# Nanobody variants against a DUF4286 domain-containing protein

The target is a DUF4286 domain-containing protein from Chitinophagia.

Target sequence, possibly a single domain: MIIYNVTIKIDNSIHDAWLQWMKEEHMPELMQTGLFAEYKLCRLLEQDDSEGPTYAAQYFCLSLEEYNEYISKHAPLLREKGLQKFGDKFIAFRTVMQVVS

Starting nanobody, numbered sequentially: QVQLQESGGGLVQAGGSLRLSCTTSGRTSDIHEVSWFRQAPGEEREFVGAIDLDGGDTYYADSVKGRFTISRDNAKNTFYLQMNSLKTEDTAVYYCAAAVILSSGGIINIKYYWGQGTQVTVSS

Co-folded model of the target and the binder:
């Protein structure tokens, strides 16, 4: 089991719009690739939220091969859509993890 | 701390080309992404394009895709925005920005550092 984890810092001014877009458009579009079995959207606690919250979007796939296909074939377009829509109001980075227990 | 300085702006006729430069200094090893934005008077700042320093992937706004190209000169800590087939609607102040991500004690600190901007004017 592989977890594709995206950590996202969101400016306060776009928080509600971004959260709606994530739930209704972006995460469903990512799931429609057929490469992930499930997802969770989590808000990070114990952070400095003064300028905006931090979220983790976690996508679960069965193999590193499916993760690599997502990264090579789908991720660039999907990241471009977010950058186009929200510009300098969010920053995201990824961490790939393997479940070990 | 990261400092950025843009250069290469100017006046150009529609259909022409310009190359902007973004020179980075300071703690440049902490940079995860370098981005270009632009702002015309009375408008919101608009995303133009970005380069991810971990994988080298580039991203572009729909309005510039196919016309603008981002590249990096590692030897000089310099990033370029090559702008081809320029249109009058490309007239703006262009900014480069660096995203820096630091993590300490489970707290994630994410910050943009901005250049001062360079004017690009495209005449008809």
């Amino acid at each position: 089991m592989i977890i594709y984890n995206v950590t996202i810092k969101i400016d306060n001014s776009i928080h509600d719009a971004w959260l709606q877009w994530m739930k209704e458009e972006h995460m469903p579009e990512l799931m429609q690739t057929g490469l992930f079995a499930e997802y969770k959207l989590c808000r990070l606690l114990e952070q400095d939220d003064s300028e905006g919250p931090t979220y983790a979007a976690q996508y679960f796939c069965l193999s590193l091969e499916e993760y690599n296909e997502y990264i090579s074939k789908h991720a660039p377009l999907l990241r471009e859509k977010g950058l186009q829509k929200f510009g300098d109001k969010f920053i995201a980075f990824r961490t790939v993890m393997q479940v070990v227990s | 701390q990261v400092q950025l300085q843009e250069s290469g702006g100017g006046l150009v006729q529609a259909g022409g080309s310009l190359r902007l430069s973004c020179t980075t200094s300071g703690r440049t090893s902490d940079i995860h992404e370098v981005s270009w934005f632009r702002q015309a008077p009375g408008e919101e700042r608009e995303f133009v394009g970005a380069i991810d320093l971990d994988g080298g992937d580039t991203y572009y706004a729909d309005s510039v895709k196919g016309r603008f190209t981002i590249s990096r000169d590692n030897a000089k800590n310099t990033f370029y925005l090559q702008m081809n087939s320029l249109k009058t609607e490309d007239t703006a102040v262009y900014y480069c920005a660096a995203a820096v991500i630091l993590s300490s004690g489970g707290i994630i600190n994410i910050k943009y550092y901005w250049g001062q901007g360079t004017q690009v004017t495209v005449s008809s």

All structures and binding effects here are computed predictions, and experiments might show something different.

## Histidine in place of Ile107

What does histidine in place of Ile107 do in the binder's CDR3 loop?

Result: Predicted affinity is about unchanged, so the starting nanobody remains the reference, the best design so far. Isoleucine only grazes target Glu46 and Gln47. Histidine hydrogen bonds to the Glu46 backbone, but binder Gly106 loses its backbone bond to Gln47, which may cancel the benefit.

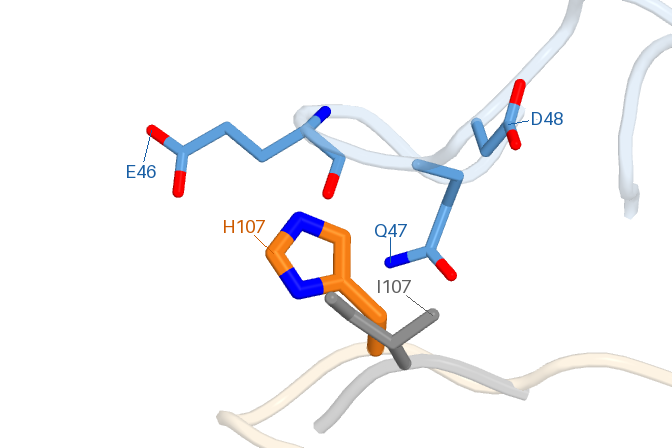
Histidine (new, orange) replaces Ile107 (old, gray) near target Glu46, Gln47 and Asp48 (blue). Dashes in these pictures mark polar contacts in a single prediction; the text counts only contacts that most of the models share.

## Arginine in place of Tyr112

How does arginine in place of Tyr112, also in CDR3, fare?

Result: The mutation is predicted to improve binding and joins the reference. Tyrosine rests against target Asp88 and Ile91. Arginine keeps the Ile91 contact and hydrogen bonds to the backbone of Asp88 and Phe90. Its long stem and hydrogen-donating tip seem to suit a nonpolar patch beside backbone oxygens.

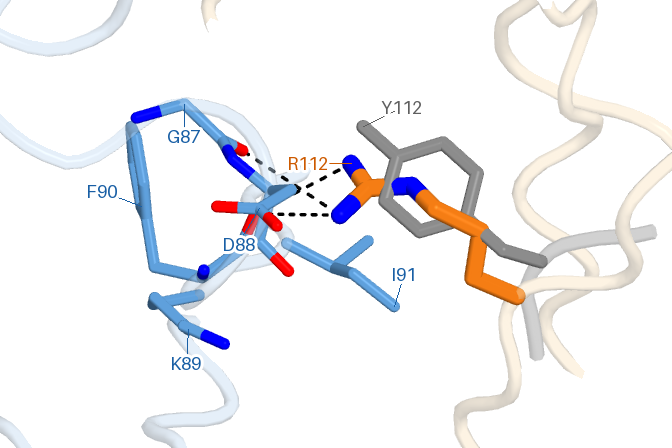
Arginine replaces Tyr112 near target Asp88, Phe90 and Ile91.

## Isoleucine in place of Arg112

What happens with isoleucine in place of the binder's new Arg112?

Result: Predicted affinity decreases sharply, and arginine stays. Isoleucine still meets target Ile91, as binder Ala99 now does, but cannot hydrogen bond to Asp88 or Phe90. Nonpolar contact apparently cannot replace those bonds.

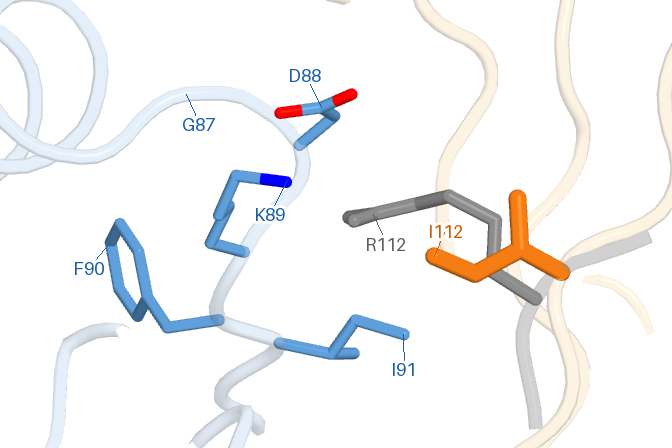
Isoleucine replaces Arg112 near target Asp88, Phe90 and Ile91.

## Glutamate in place of Tyr59, leucine in place of Ile107

How does the binder respond to glutamate in place of Tyr59 in CDR2, together with leucine in place of Ile107?

Result: This design scores far below the reference, and neither mutation is kept. Tyrosine covers Pro76, Arg79, Glu80 and Leu83 on a target helix, whereas glutamate reaches only Arg79, forming a salt bridge. Leucine contacts target Gln47. Binder Tyr60, Asp62 and Gly106 lose backbone hydrogen bonds, and Asp62 lies near the like charge of target Glu80. Losing the ring is a plausible cause, though this design does not separate the mutations.

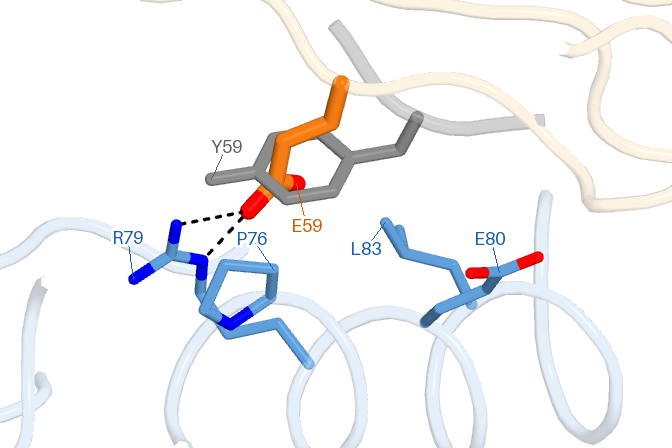
Glutamate replaces Tyr59 beside target Pro76, Arg79, Glu80 and Leu83.

## Tryptophan in place of Tyr59

What about tryptophan in place of the binder's Tyr59?

Result: It is predicted to impair binding, so tyrosine remains. Tryptophan touches the same helix residues, but binder Tyr60 loses its backbone hydrogen bond to target Glu80. The larger ring may disturb its neighbor's fit.

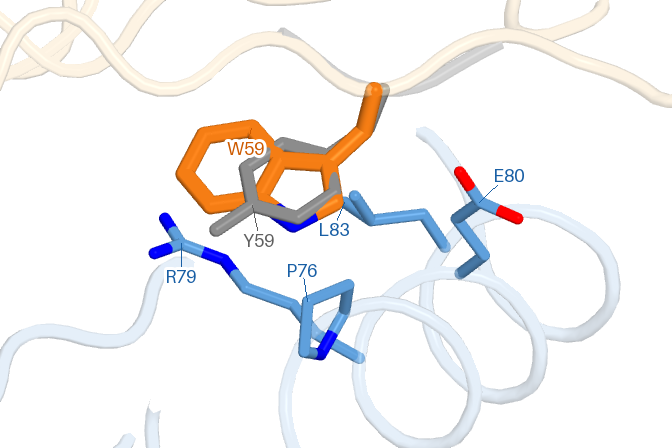
Tryptophan replaces Tyr59 beside target Pro76, Arg79, Glu80 and Leu83.

## Glutamate in place of Arg112

What follows from reversing a binder charge, with glutamate in place of Arg112?

Result: The predicted loss is large, and the reference stands. Contact with target Ile91 survives, but the bonds to the Asp88 and Phe90 backbone vanish and the binder shifts on the target. Glutamate cannot donate those bonds, and Asp88 may repel it.

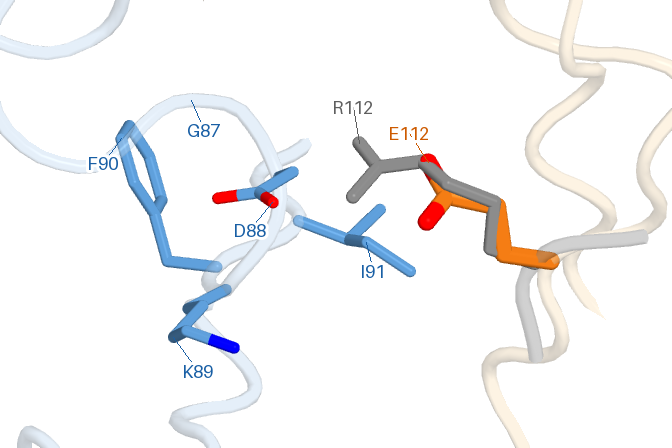
Glutamate replaces Arg112 near target Asp88, Phe90 and Ile91.

## Leucine in place of Ile101

How does leucine in place of Ile101 in CDR3 compare?

Result: It scores about level with the reference and is not adopted. Either side chain lies against target Phe93, while binder Ile108 loses its contact with that ring at little apparent cost.

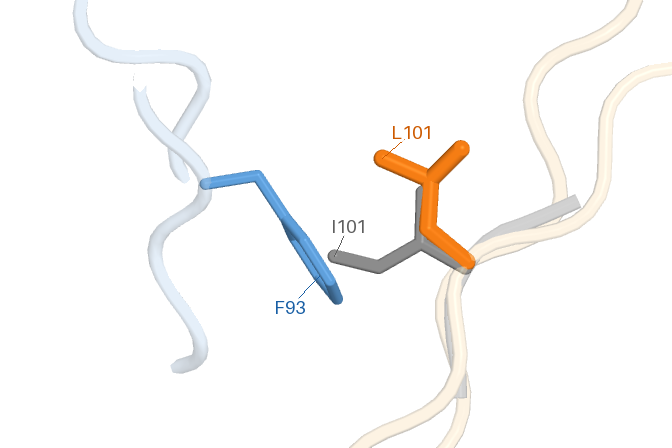
Leucine replaces Ile101 beside target Phe93.

## Leucine in place of Ile110

What does leucine in place of Ile110 in CDR3 do?

Result: Predicted affinity increases, making this design the reference. Both side chains meet target Lys9 and Ile91, but leucine trades Phe93 for the strand residues Thr7 and Ile8. Binder Ile108 also leaves Phe93. Branching farther from the backbone may let leucine fit this strand surface more closely.

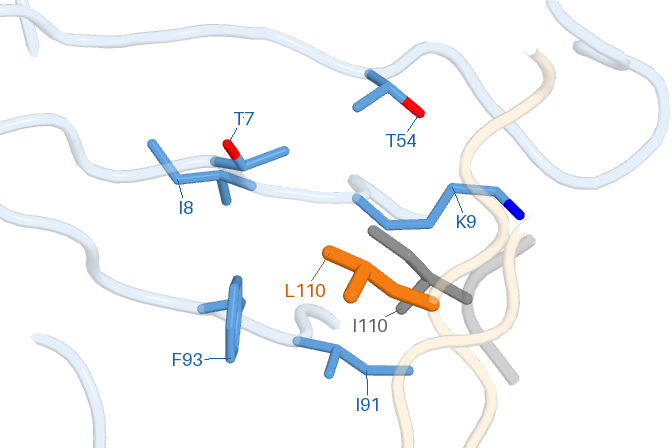
Leucine replaces Ile110 among target Thr7, Ile8, Lys9, Ile91 and Phe93.

## Leucine in place of Ile107, aspartate in place of Asn109

What comes of pairing leucine in place of Ile107 with aspartate in place of Asn109 in CDR3?

Result: Predicted binding hardly changes, and neither is carried forward. Leucine turns a glancing contact with target Gln47 into a fuller one. Aspartate forms a salt bridge with target Lys9, where asparagine has no lasting partner. The cost of stripping water from the charges may offset their attraction.

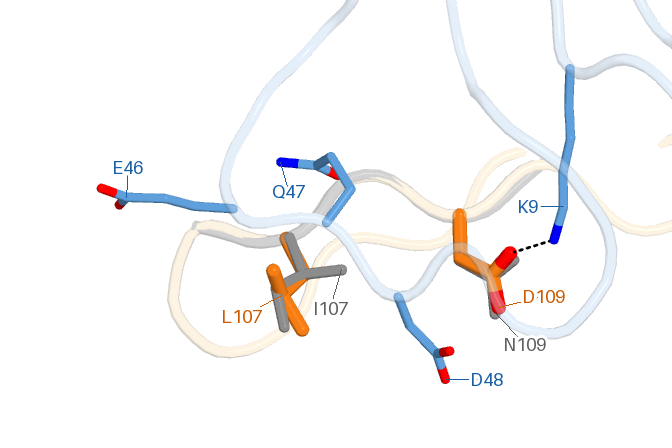
Leucine and aspartate replace Ile107 and Asn109 near target Lys9 and Gln47.

## Glutamine in place of Arg112

How does glutamine in place of the binder's Arg112 perform?

Result: The design scores below the reference, which keeps arginine. Glutamine retains contact with target Ile91 but loses the bonds to the Asp88 and Phe90 backbone. Although it can donate hydrogen bonds, it is shorter and uncharged, suggesting that reach or charge matters.

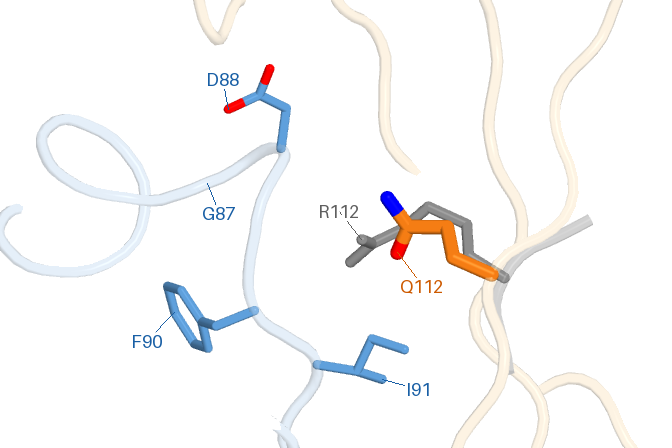
Glutamine replaces Arg112 near target Asp88, Phe90 and Ile91.

## Tryptophan in place of Leu110

What is the effect of tryptophan in place of the binder's Leu110?

Result: There is a predicted loss, so leucine stays. Tryptophan keeps target Lys9 and Ile91 but gives up Thr7 and Ile8. Binder Ala99 and Ile101 gain contact with Ile91, and Ile108 with target Phe93. However, binder Asp52 loses its salt bridge to target Arg79, and Arg112 its bond to the Asp88 backbone. The bulky ring may unsettle the wider interface.

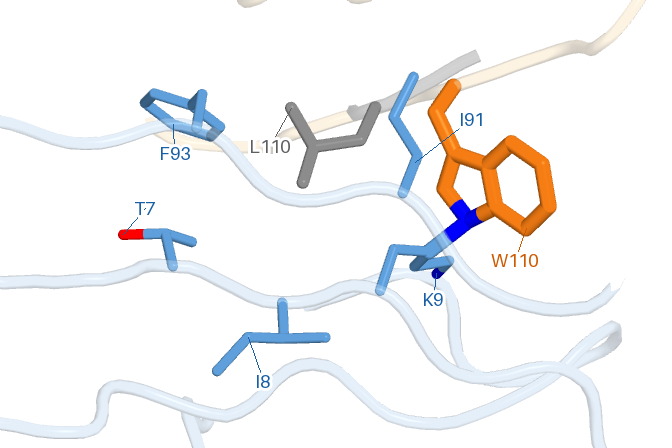
Tryptophan replaces Leu110 among target Thr7, Ile8, Lys9 and Ile91.

## Arginine in place of Lys111

What happens with arginine in place of Lys111 in CDR3?

Result: Predicted affinity holds about steady, and lysine is retained. Both positively charged side chains merely brush target Ile91.

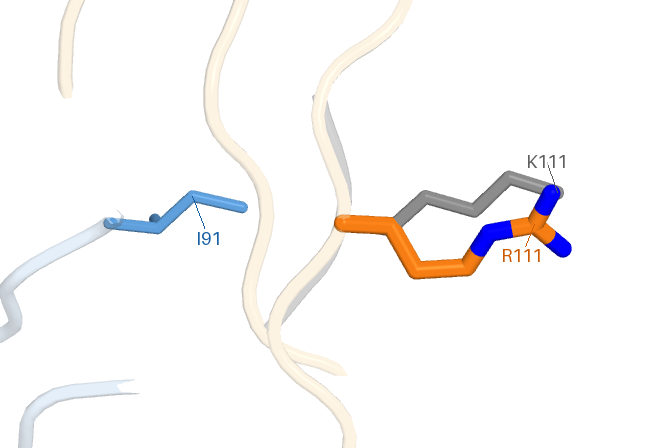
Arginine replaces Lys111 near target Ile91.

## Methionine in place of Lys111

And with methionine in place of the binder's Lys111?

Result: The design roughly ties with the reference and is set aside. Methionine, like lysine, only skims target Ile91, so the charge here seems to contribute little.

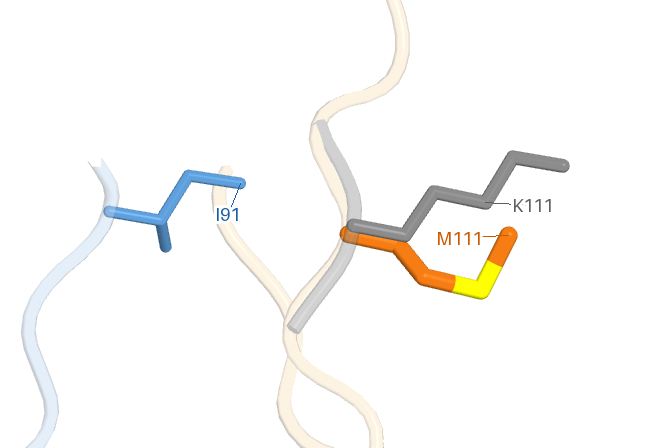
Methionine replaces Lys111 near target Ile91.

## Phenylalanine in place of Tyr59, leucine in place of Arg112

How does the binder fare with phenylalanine in place of Tyr59 and leucine in place of Arg112?

Result: Together they are predicted to impair binding, and both are dropped. Phenylalanine covers the same helix residues but lacks the hydrogen bond to target Arg79 that tyrosine makes in the reference. Leucine touches target Ile91 without arginine's bonds to the backbone. Either loss, or both, could be responsible.

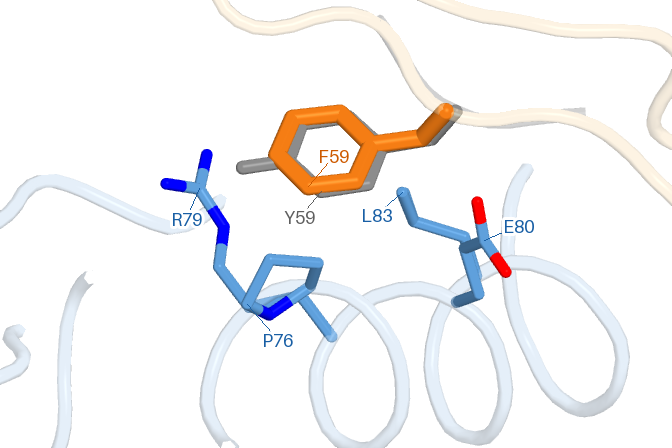
Phenylalanine replaces Tyr59 beside target Pro76, Arg79, Glu80 and Leu83.

## Tryptophan in place of Glu33

What does tryptophan in place of Glu33 do in CDR1?

Result: Predicted affinity decreases, and glutamate remains. Tryptophan presses against target Leu83, which glutamate scarcely reaches in the reference. These contacts do not explain the loss.

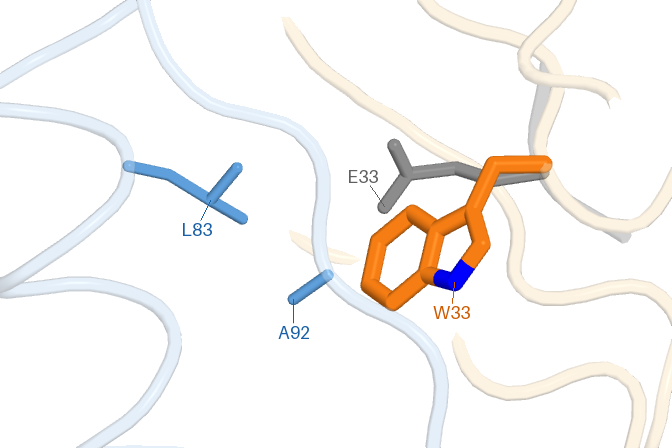
Tryptophan replaces Glu33 near target Leu83 and Ala92.

## Phenylalanine in place of His32, valine in place of Ile101

What comes of phenylalanine in place of His32 in CDR1, with valine in place of Ile101 in CDR3?

Result: The pair brings a predicted gain and enters the reference. Histidine contacts only target Phe93, whereas phenylalanine lies along Ile91, Ala92 and Phe93. Valine preserves isoleucine's contact with Phe93, and binder Leu110 now reaches that ring too. Broader nonpolar coverage of the strand may explain the gain, but neither mutation can be credited alone.

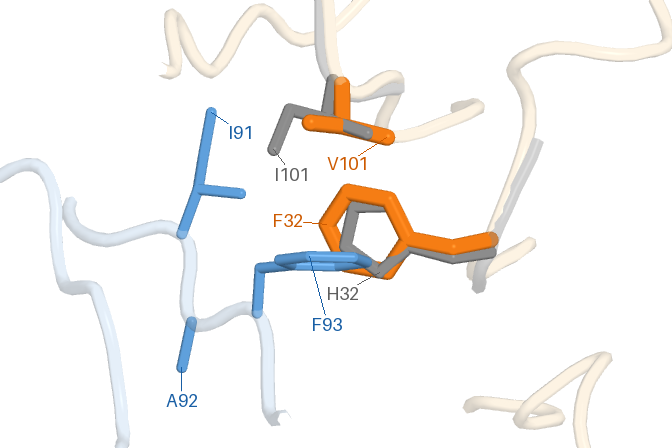
Phenylalanine and valine replace His32 and Ile101 beside target Ile91, Ala92 and Phe93.

## Leucine in place of Ile108

How does leucine in place of Ile108 in CDR3 compare?

Result: Predicted binding is much the same, so the reference is unchanged. Both side chains have only marginal contact with target Gln47. Binder Leu110 loses touch with target Ile8, with no evident penalty.

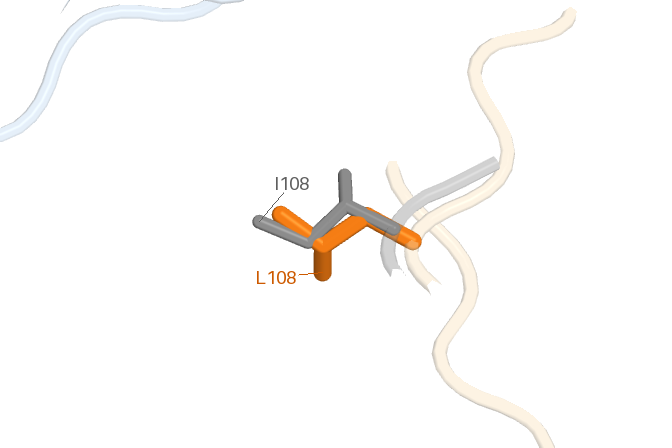
Leucine replaces Ile108, with no target residue close enough to be drawn.

## The overall best design

The best design carries Phe32, Val101, Leu110 and Arg112. It scores far above the starting nanobody in predicted binding, and its interface is modelled with confidence.

Final sequence: QVQLQESGGGLVQAGGSLRLSCTTSGRTSDIFEVSWFRQAPGEEREFVGAIDLDGGDTYYADSVKGRFTISRDNAKNTFYLQMNSLKTEDTAVYYCAAAVVLSSGGIINLKRYWGQGTQVTVSS

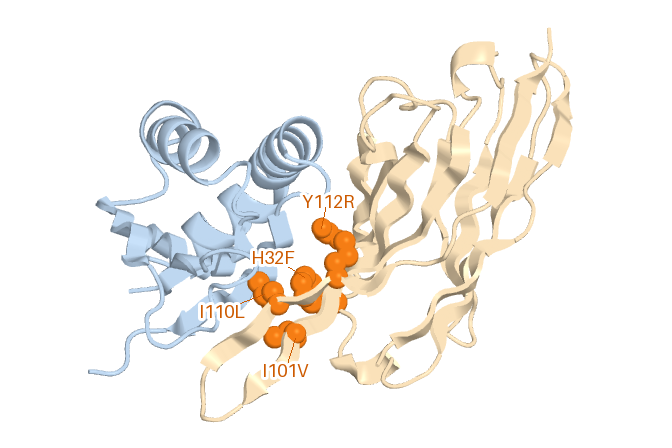
The final complex shows the target in pale blue and the binder in pale orange, with side chains that differ from the start as orange spheres.

## What this target wants from a binder

The predictions favor nonpolar side chains over the target's strands, around Thr7 to Lys9 and Ile91 to Phe93. Leucine suits binder position 110, alongside the combination of Phe32 and Val101. At position 112 they favor arginine, which lies against target Ile91 while bonding to the backbone of Asp88 and Phe90.

On the target helix, tyrosine is preferred at binder position 59, offering a broad ring and a hydrogen bond to Arg79. Unmutated binder residues complete the modelled interface: Asp52, Lys65 and Arg45 form salt bridges with target Arg79, Glu80 and Asp88, respectively. The binder's Phe37, Phe47 and Trp114 add aromatic contacts, and its Tyr60 and Asp62 add backbone hydrogen bonds.

The predictions disfavor replacing Arg112, especially with isoleucine or glutamate, and placing tryptophan at binder position 33, 59 or 110. Glutamate at 59 is suspect, though it appears only in a pair. The mutations tried at 107, 108, 109 and 111 make little predicted difference, even when they add a hydrogen bond or salt bridge.